An arginine on one helix of the target, a STAS/SEC14 domain-containing protein from Ignavibacteriota, meets the starting nanobody's CDR3 loop through packing, hydrogen bonding and a salt bridge. Every structure here is predicted, and every outcome is inferred from those models rather than measured.

Target: MKEKGMKNREKLDQLEKIKLIEALDLDEETSIRFFARRNDSKKEIQELEMKAEDIISELEKSFNSENKNQSENQKQLISEMLKTRESIELKRNQFISSIYDILTVEQIGRLIVFEKKFRDEIRQVLFDKKRH

Starting nanobody: QVQLQESGGGLVQAGGSLRLSCAVSGSTLPLIVMDWYRQAPGKQRELVASLFANGSTDYADSVKGRFTITRDNAKNTVYLQMNSLKPEDTAVYYCHALFLLGDGFPLFVDYWGQGTQVTVSS

Predicted starting complex, target first:
């Protein structure tokens, strides 16, 4: 196994997991069920977020094209972006709705707050205090 | 579309120095970390150096004191200064970037350069 030289992505995933267990006060059994369902949801949302990034890339490419008839392509890309955004929000809401059998209402509330704060924490630590 | 372009590889004598560059373009996503990896023939790819967005760095034990990772913010370019090179440093060196994806719960996306060959002769 490639534990030596662990990727930074894996380190962040482990940190998130540890902090989430602490924030929600999860016991071992609840943790196993919760993370299994959360990981499935994250995979689906990851695919949709990457689709959205691909659409952004294609739109940028269309602006640099010498072809003057790009409006239909751009209309299709915009339509796909709106559909993709709707799908992402639907999947996020479906995950929250799906975990009431695993977590208490308070724990679900703590999860929603955690997601906002952890994202802000990542941005704060990694972006704002650059010295080197 | 994010693109990472490495340059600066080549052939160098043992004890010599080489500086690799990695230019990052096309990103609208928040950067978390820029890494250099290397892969020698028949070996697994290994992490060599990391430069986090907050400026902190980390190095593999095998290169500490010899390699330095730095960033030129104005050019969106990361450098790997490699000094006191050894034949064991011979490898393809890859630039890697990790970005924050999406607006909700943090997701991450990786991008890799195409690699640049470094050959250290005895």
């Amino acid at each position: 196994m490639k534990e030596k030289g662990m990727k930074n992505r894996e380190k962040l995933d482990q940190l998130e997991k540890i902090k989430l267990i602490e924030a929600l006060d999860l016991d071992e059994e609840t943790s196993i069920r919760f993370f299994a369902r959360r990981n499935d949801s994250k995979k689906e949302i990851q695919e949709l977020e990457m689709k959205a990034e691909d659409i952004i890339s294609e739109l940028e490419k269309s602006f640099n094209s010498e072809n003057k008839n790009q409006s239909e392509n751009q209309k299709q890309l915009i339509s796909e972006m709106l559909k993709t955004r709707e799908s992402i929000e639907l999947k996020r809401n479906q995950f929250i709705s799906s975990i009431y059998d695993i977590l208490t209402v308070e724990q679900i509330g703590r999860l929603i707050v955690f997601e906002k704060k952890f994202r802000d924490e990542i941005r704060q630590v990694l972006f704002d205090k650059k010295r080197h | 579309q994010v693109q990472l372009q490495e340059s600066g590889g080549g052939l160098v004598q043992a004890g010599g120095s080489l500086r690799l560059s990695c230019a990052v373009s096309g990103s609208t996503l928040p950067l978390i970390v820029m890494d250099w990896y290397r892969q020698a023939p028949g070996k697994q790819r290994e992490l060599v150096a990391s430069l986090f967005a907050n400026g902190s760095t980390d190095y593999a034990d095998s290169v500490k004191g010899r390699f330095t990772i730095t960033r030129d913010n104005a050019k969106n370019t990361v450098y790997l200064q490699m000094n006191s090179l050894k034949p064991e440093d011979t490898a393809v060196y890859y630039c890697h970037a990790l970005f924050l994806l999406g607006d909700g719960f943090p997701l991450f996306v990786d991008y890799w350069g195409q690699g640049t060959q470094v050959t250290v002769s005895s």

Numbering is sequential along each chain, not an antibody scheme. Substitutions are always in the binder, where positions 28–35 belong to CDR1, 50–56 to CDR2 and 98–110 to CDR3. Each candidate is built on and compared with the working design, the best so far.

Q: Binder I32 rests on target L12 and L126, L98 on N8 and R9, and D110 pairs with R9, the arginine above. G104 grazes target R92 and R119. What do I32N, L98K, G104L and D110N do?

A: Predicted affinity is far lower, and no reliable binding arrangement emerges. Removing an acid beside target R9 while adding a positive charge is a plausible cause.

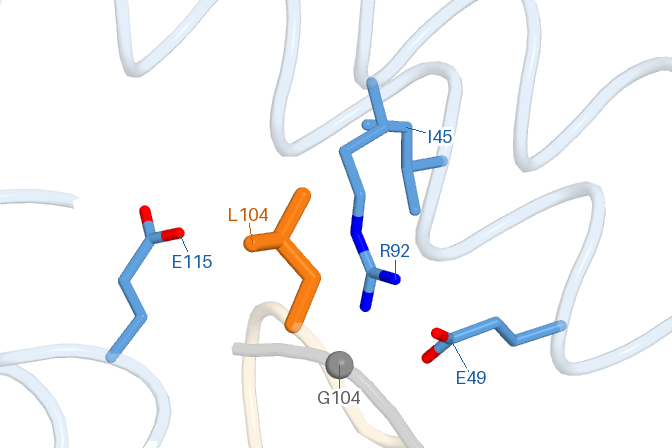
G104L beside target I45, E49, R92 and E115, with the old side chain gray, the new one orange and target residues blue. In every panel, a dashed line is a polar contact in that particular model; the description keeps to bonds found in a majority of the models.

Q: Binder F108 lies against target R9, L12 and I122, its backbone bonded to R9 and Q46. How does F108S fare with G104A at the barely engaged glycine?

A: The candidate ranks lower. Serine keeps the backbone bonds but loses the packing, and alanine adds little. This pocket probably needs a hydrophobic side chain.

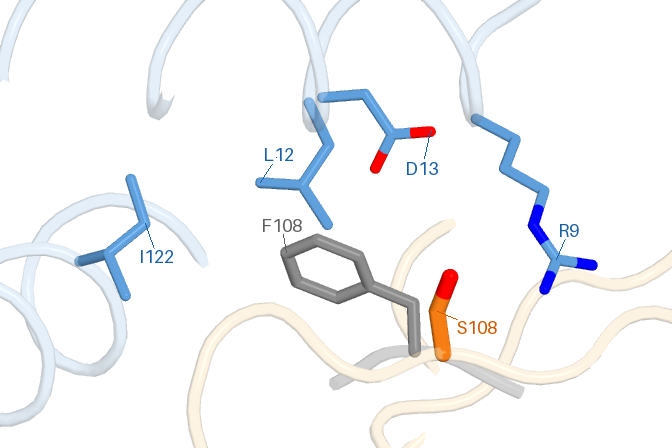
F108S with target R9, L12, D13 and I122.

Q: Binder D35 hydrogen-bonds to target N8, while T28, L100 and G104 only brush the target. What follows from T28D, D35W, L100G and G104S?

A: They are expected to reduce affinity sharply, and the model finds no dependable pose. Tryptophan may crowd target N8, though any of the substitutions could contribute.

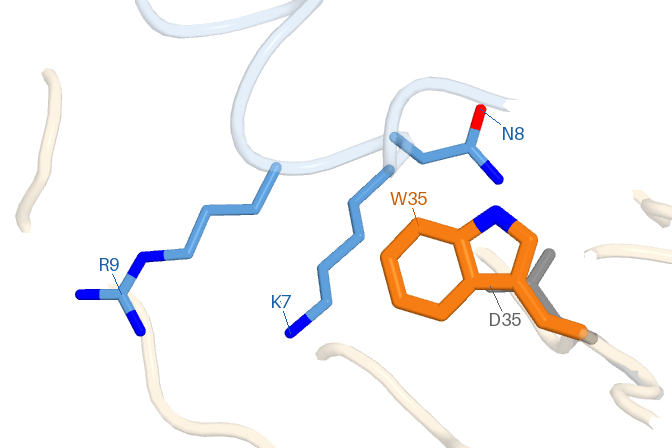
D35W, laid onto the earlier pose, near target K7, N8 and R9.

Q: Binder F52 covers target N8, and L100 skims R119 and R123. What about F52N with L100M?

A: Predicted affinity is lower. Methionine settles against target R119 and I122, but binder N52 holds no lasting contact. Losing the aromatic cover probably outweighs the gain.

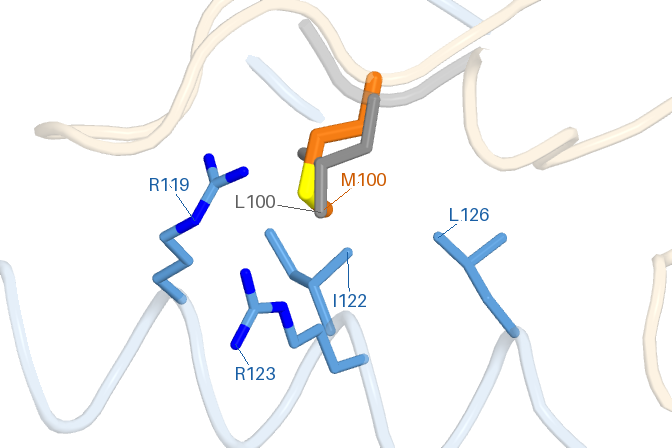
L100M among target R119, I122, R123 and L126.

Q: Binder L101 touches target Q46, E49 and M50, and P106 touches F118, R119 and I122. How do the rings of L101F and P106Y fare?

A: The pair is computed to be strongly unfavorable. Phenylalanine keeps the old partners, but tyrosine contacts target K42 instead, and backbone bonds to target R119 and Q46 disappear. Tyrosine may be too bulky for the proline's place.

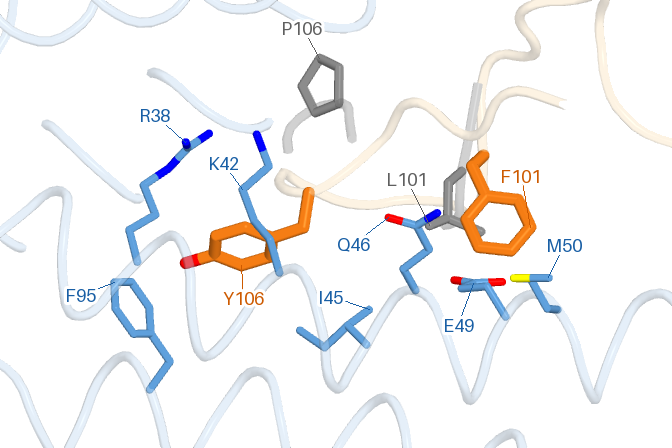
P106Y and L101F, with the old binder laid onto the new pose, near target K42, Q46, E49 and M50.

Q: Binder L98 meets target N8 and R9, G102's backbone bonds to R119, L107 lies on K42, I45 and Q46, and V109 on M50. What do L98F, G102P, L107F and V109E bring?

A: The candidate ranks far lower, with no trustworthy placement. Proline may restrict the loop's turn, and glutamate may suit target M50 poorly, but neither is tested alone.

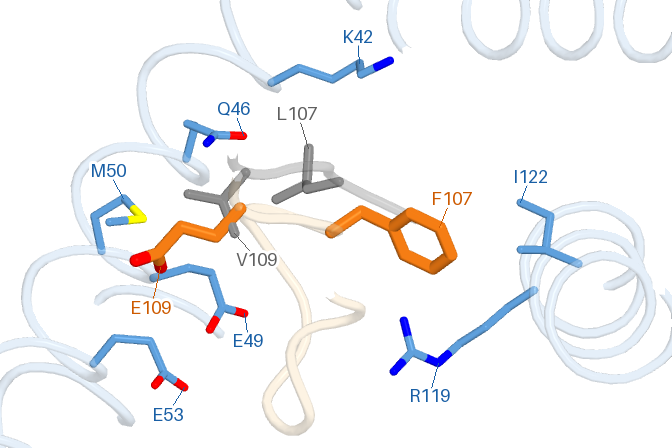
L107F and V109E, laid onto the earlier pose, near target K42, Q46 and M50.

Q: Binder P30 touches target F127, and F105 touches K42 and E115. What if P30D and F105R join G102D and L107Y, at the sites bound to target R119 and around I45?

A: Predicted affinity is much lower. The new charges form salt bridges with target R123, E115 and R119, but packing on M50 by binder L101, and on I122 by P106 and F108, is lost. Exposed ion pairs seem poor compensation for hydrophobic contact.

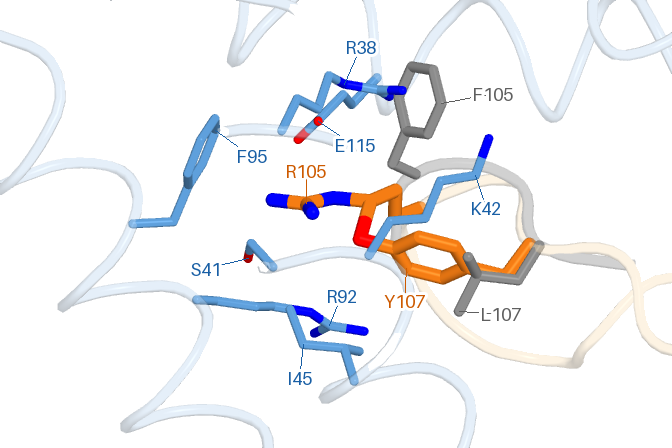
F105R and L107Y near target K42, I45 and E115.

Q: Binder L29 leans on target E53, I32 on L12 and L126, and D110 pairs with R9, while G104 is nearly free. What comes of L29Y, I32S, G104R and D110H?

A: The set is expected to reduce affinity. Binder R104 pairs with target E89 but approaches the like-charged R92, and histidine forms no stable contact. The binder shifts and loses its hydrogen bonds to target N8, which may explain the decline.

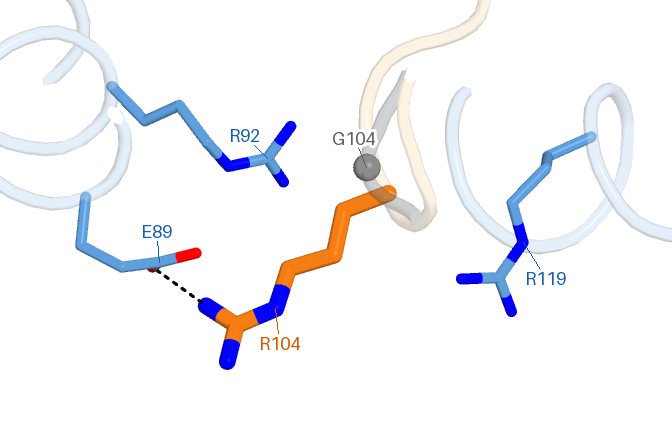
G104R with target E89, R92 and R119.

Q: Binder F52 sits on target N8, and F105 on K42 and E115. How do F52W and F105M compare?

A: Predicted affinity is higher, and this becomes the working design. Tryptophan stays on target N8, while methionine adds I45. A broader ring and a flexible chain may each fit more closely, though their effects cannot be separated.

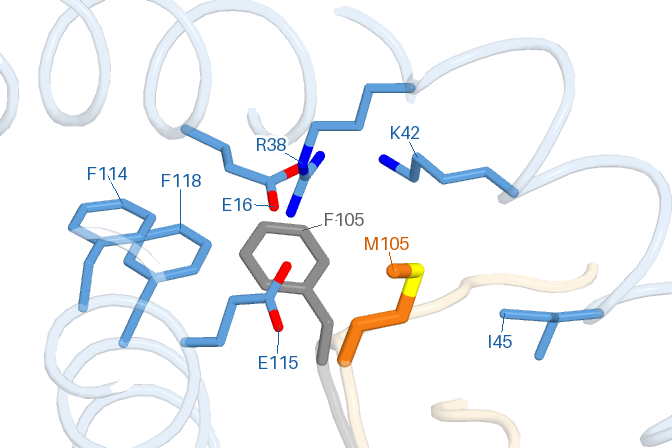
F105M near target K42, I45, E115 and F118.

Q: Binder S56 has no regular partner, and F108 still contacts target R9, L12 and I122. What do S56I and F108L do?

A: The ranking is essentially unchanged, so neither is kept. Isoleucine finds no partner. Leucine loses target I122 and the Q46 bond but retains R9 and L12, suggesting that this pocket does not require a ring.

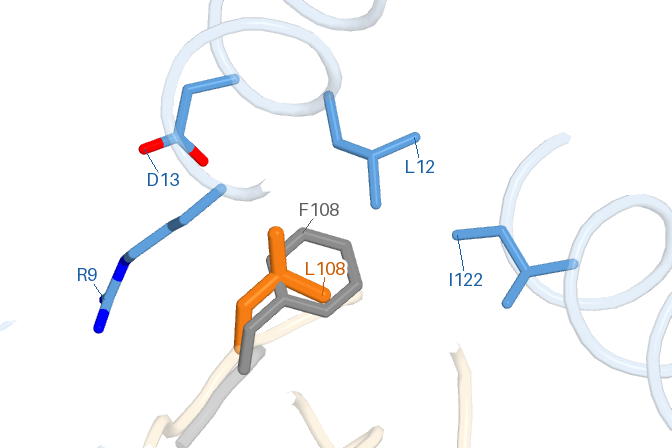
F108L with target R9, L12, D13 and I122.

Q: Binder S50 hydrogen-bonds to target N8, and L101 spans Q46, E49 and M50. What is the effect of S50R with L101M?

A: It is computed to be very unfavorable. Arginine keeps the N8 bond but nears target K11, methionine leaves Q46, and binder F108's backbone bond to R9 is lost. Repulsion and crowding around position 50 are plausible causes.

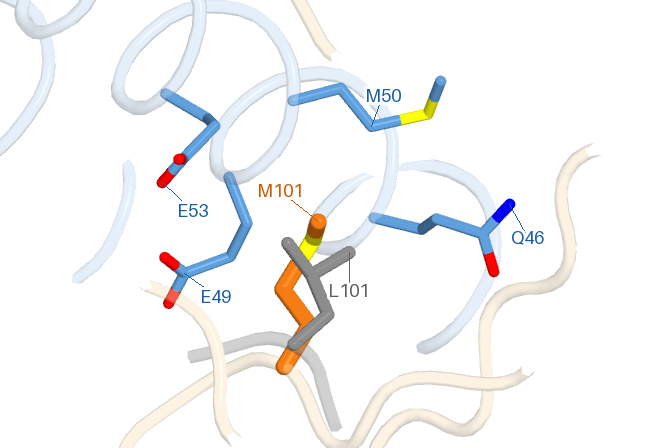
L101M with target Q46, E49, M50 and E53.

Q: Binder L98 now rests on target R9, and M105 on K42, I45 and E115. How do L98W and M105H fare?

A: The candidate ranks far lower and has no credible pose. Tryptophan may overfill the space beside target R9, or histidine may be too polar to replace methionine.

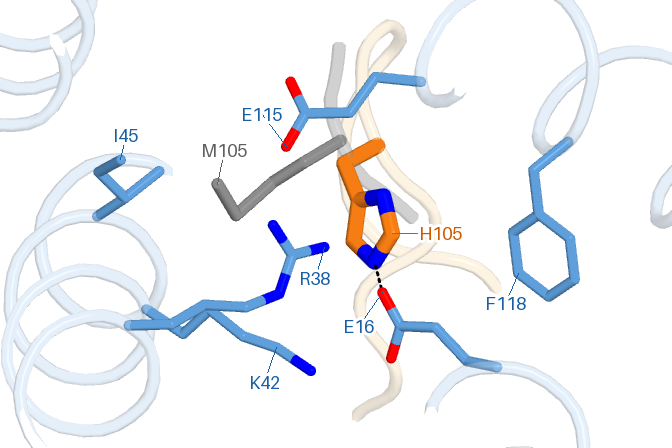
M105H near target K42, I45, E115 and F118.

Q: Binder L101 contacts target Q46, E49 and M50, G104's backbone now bonds to R119, P106 meets F118 and I122, and F108 meets R9, L12 and I122. What do L101I, G104Y, P106L and F108L yield?

A: They are expected to enhance affinity, and all enter the working design. Isoleucine reaches target E53, and tyrosine lies against I45, R92 and E115. Binder L106 contacts target L12, E16 and F118, with backbone bonds to E16 and K42, while L108 keeps its backbone bonds. Binder M105 gains target F95 and a backbone bond to R119. The loop appears to fill the site better, although no single substitution can take the credit.

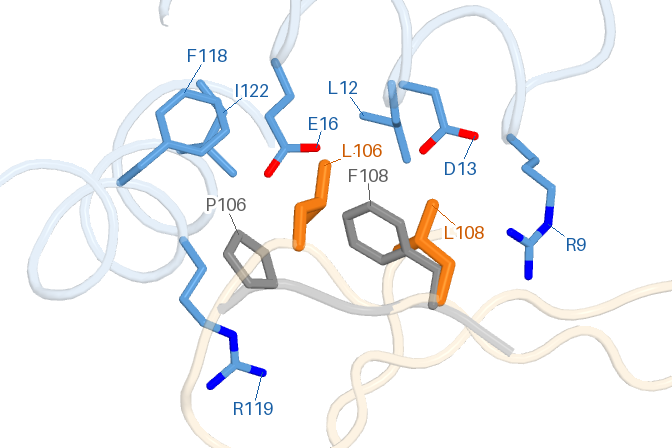
P106L and F108L near target R9, L12, E16 and F118.

Q: Binder L100 rests on target R119 and R123, Y104 on I45, R92 and E115, M105 on R38, K42 and F95, and L106 on L12, E16 and F118. What about L100W, Y104P, M105F and L106G?

A: Predicted affinity is far lower. Tryptophan contacts target R119 and I122, but proline keeps only R92, phenylalanine touches only E115, and glycine disengages. The loop's tip has probably lost too much packing.

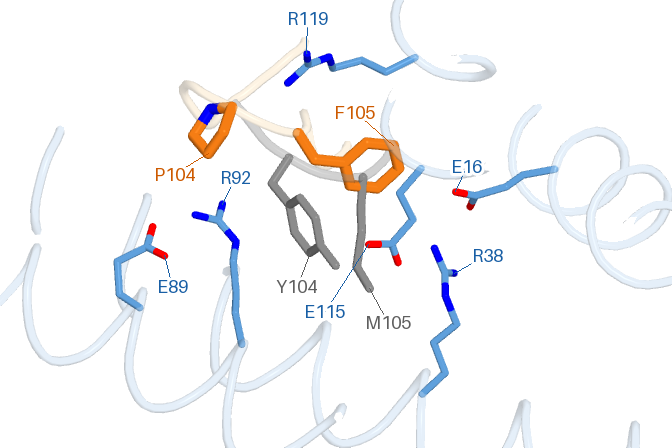
M105F and Y104P, with the old binder laid onto the new pose, near target R38, R92 and E115.

Q: Binder P30 grazes target R123, N54 touches L126, I101 spans E49, M50 and E53, and M105 reaches F95. How do P30E, N54Q, I101W and M105D rank?

A: They rank much lower, despite new salt bridges to target R123 and R92 and hydrogen bonds to the L126 and E49 backbones. Aspartate gives up methionine's packing and sits near the like-charged target E115, which likely costs more than these bonds return.

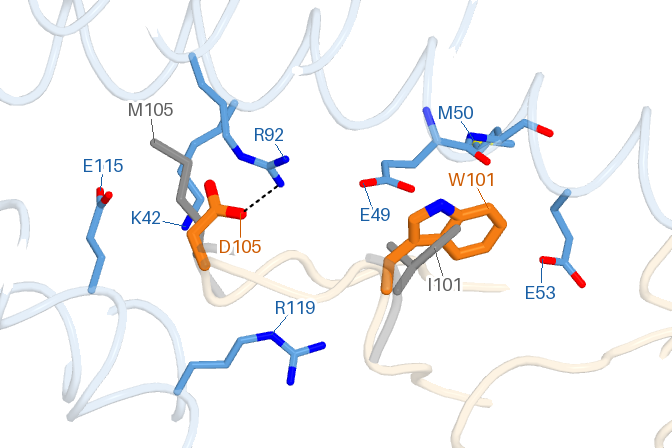
M105D and I101W near target E49, M50, R92 and E115.

Q: Binder S50 bonds to target N8, L98 touches R9, and Y104 and L107 both contact I45. What results from S50N, L98N, Y104P and L107Y?

A: The combination is computed to be highly unfavorable, leaving the pose unresolved. Disrupted packing around target R9 and I45 is a reasonable guess, without contacts to confirm it.

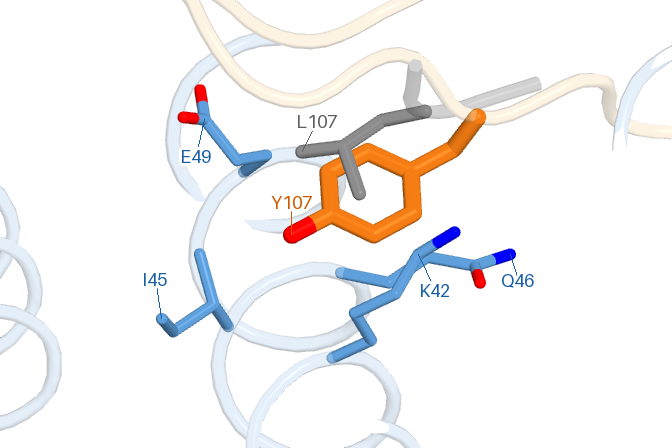
L107Y with target K42, I45, Q46 and E49.

The best design carries F52W, L101I, G104Y, F105M, P106L and F108L. It ranks far higher than the start, and its interface is predicted with confidence.

Final nanobody: QVQLQESGGGLVQAGGSLRLSCAVSGSTLPLIVMDWYRQAPGKQRELVASLWANGSTDYADSVKGRFTITRDNAKNTVYLQMNSLKPEDTAVYYCHALFLIGDYMLLLVDYWGQGTQVTVSS

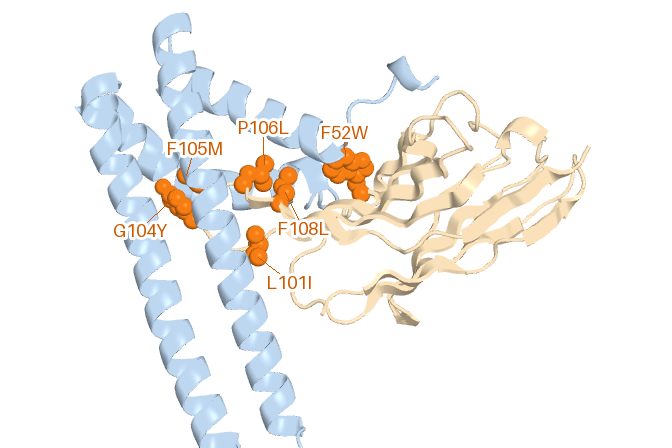
The final complex, with the target pale blue, the binder pale orange and side chains that differ from the start as orange spheres.

The predictions favor a largely hydrophobic CDR3 set against this target's helices. That means an aliphatic residue at binder 101 over target M50, tyrosine at 104 against I45 and R92, and methionine at 105 toward F95. Leucines suit 106, 107 and 108, covering target F118, I45 and L12, while the loop's backbone bonds to target R9, E16, K42, Q46 and R119. Around target N8 and R9, the predictions favor an aromatic residue at binder 52 and retaining D35, S50, L98 and D110.

They disfavor designs that strip the packing from binder 52, 106 or 108, put large rings at 98, 106 or 107, or place a charge at 105, although all these changes are tested only in combinations. Above all, they disfavor trading close hydrophobic contact for extra salt bridges.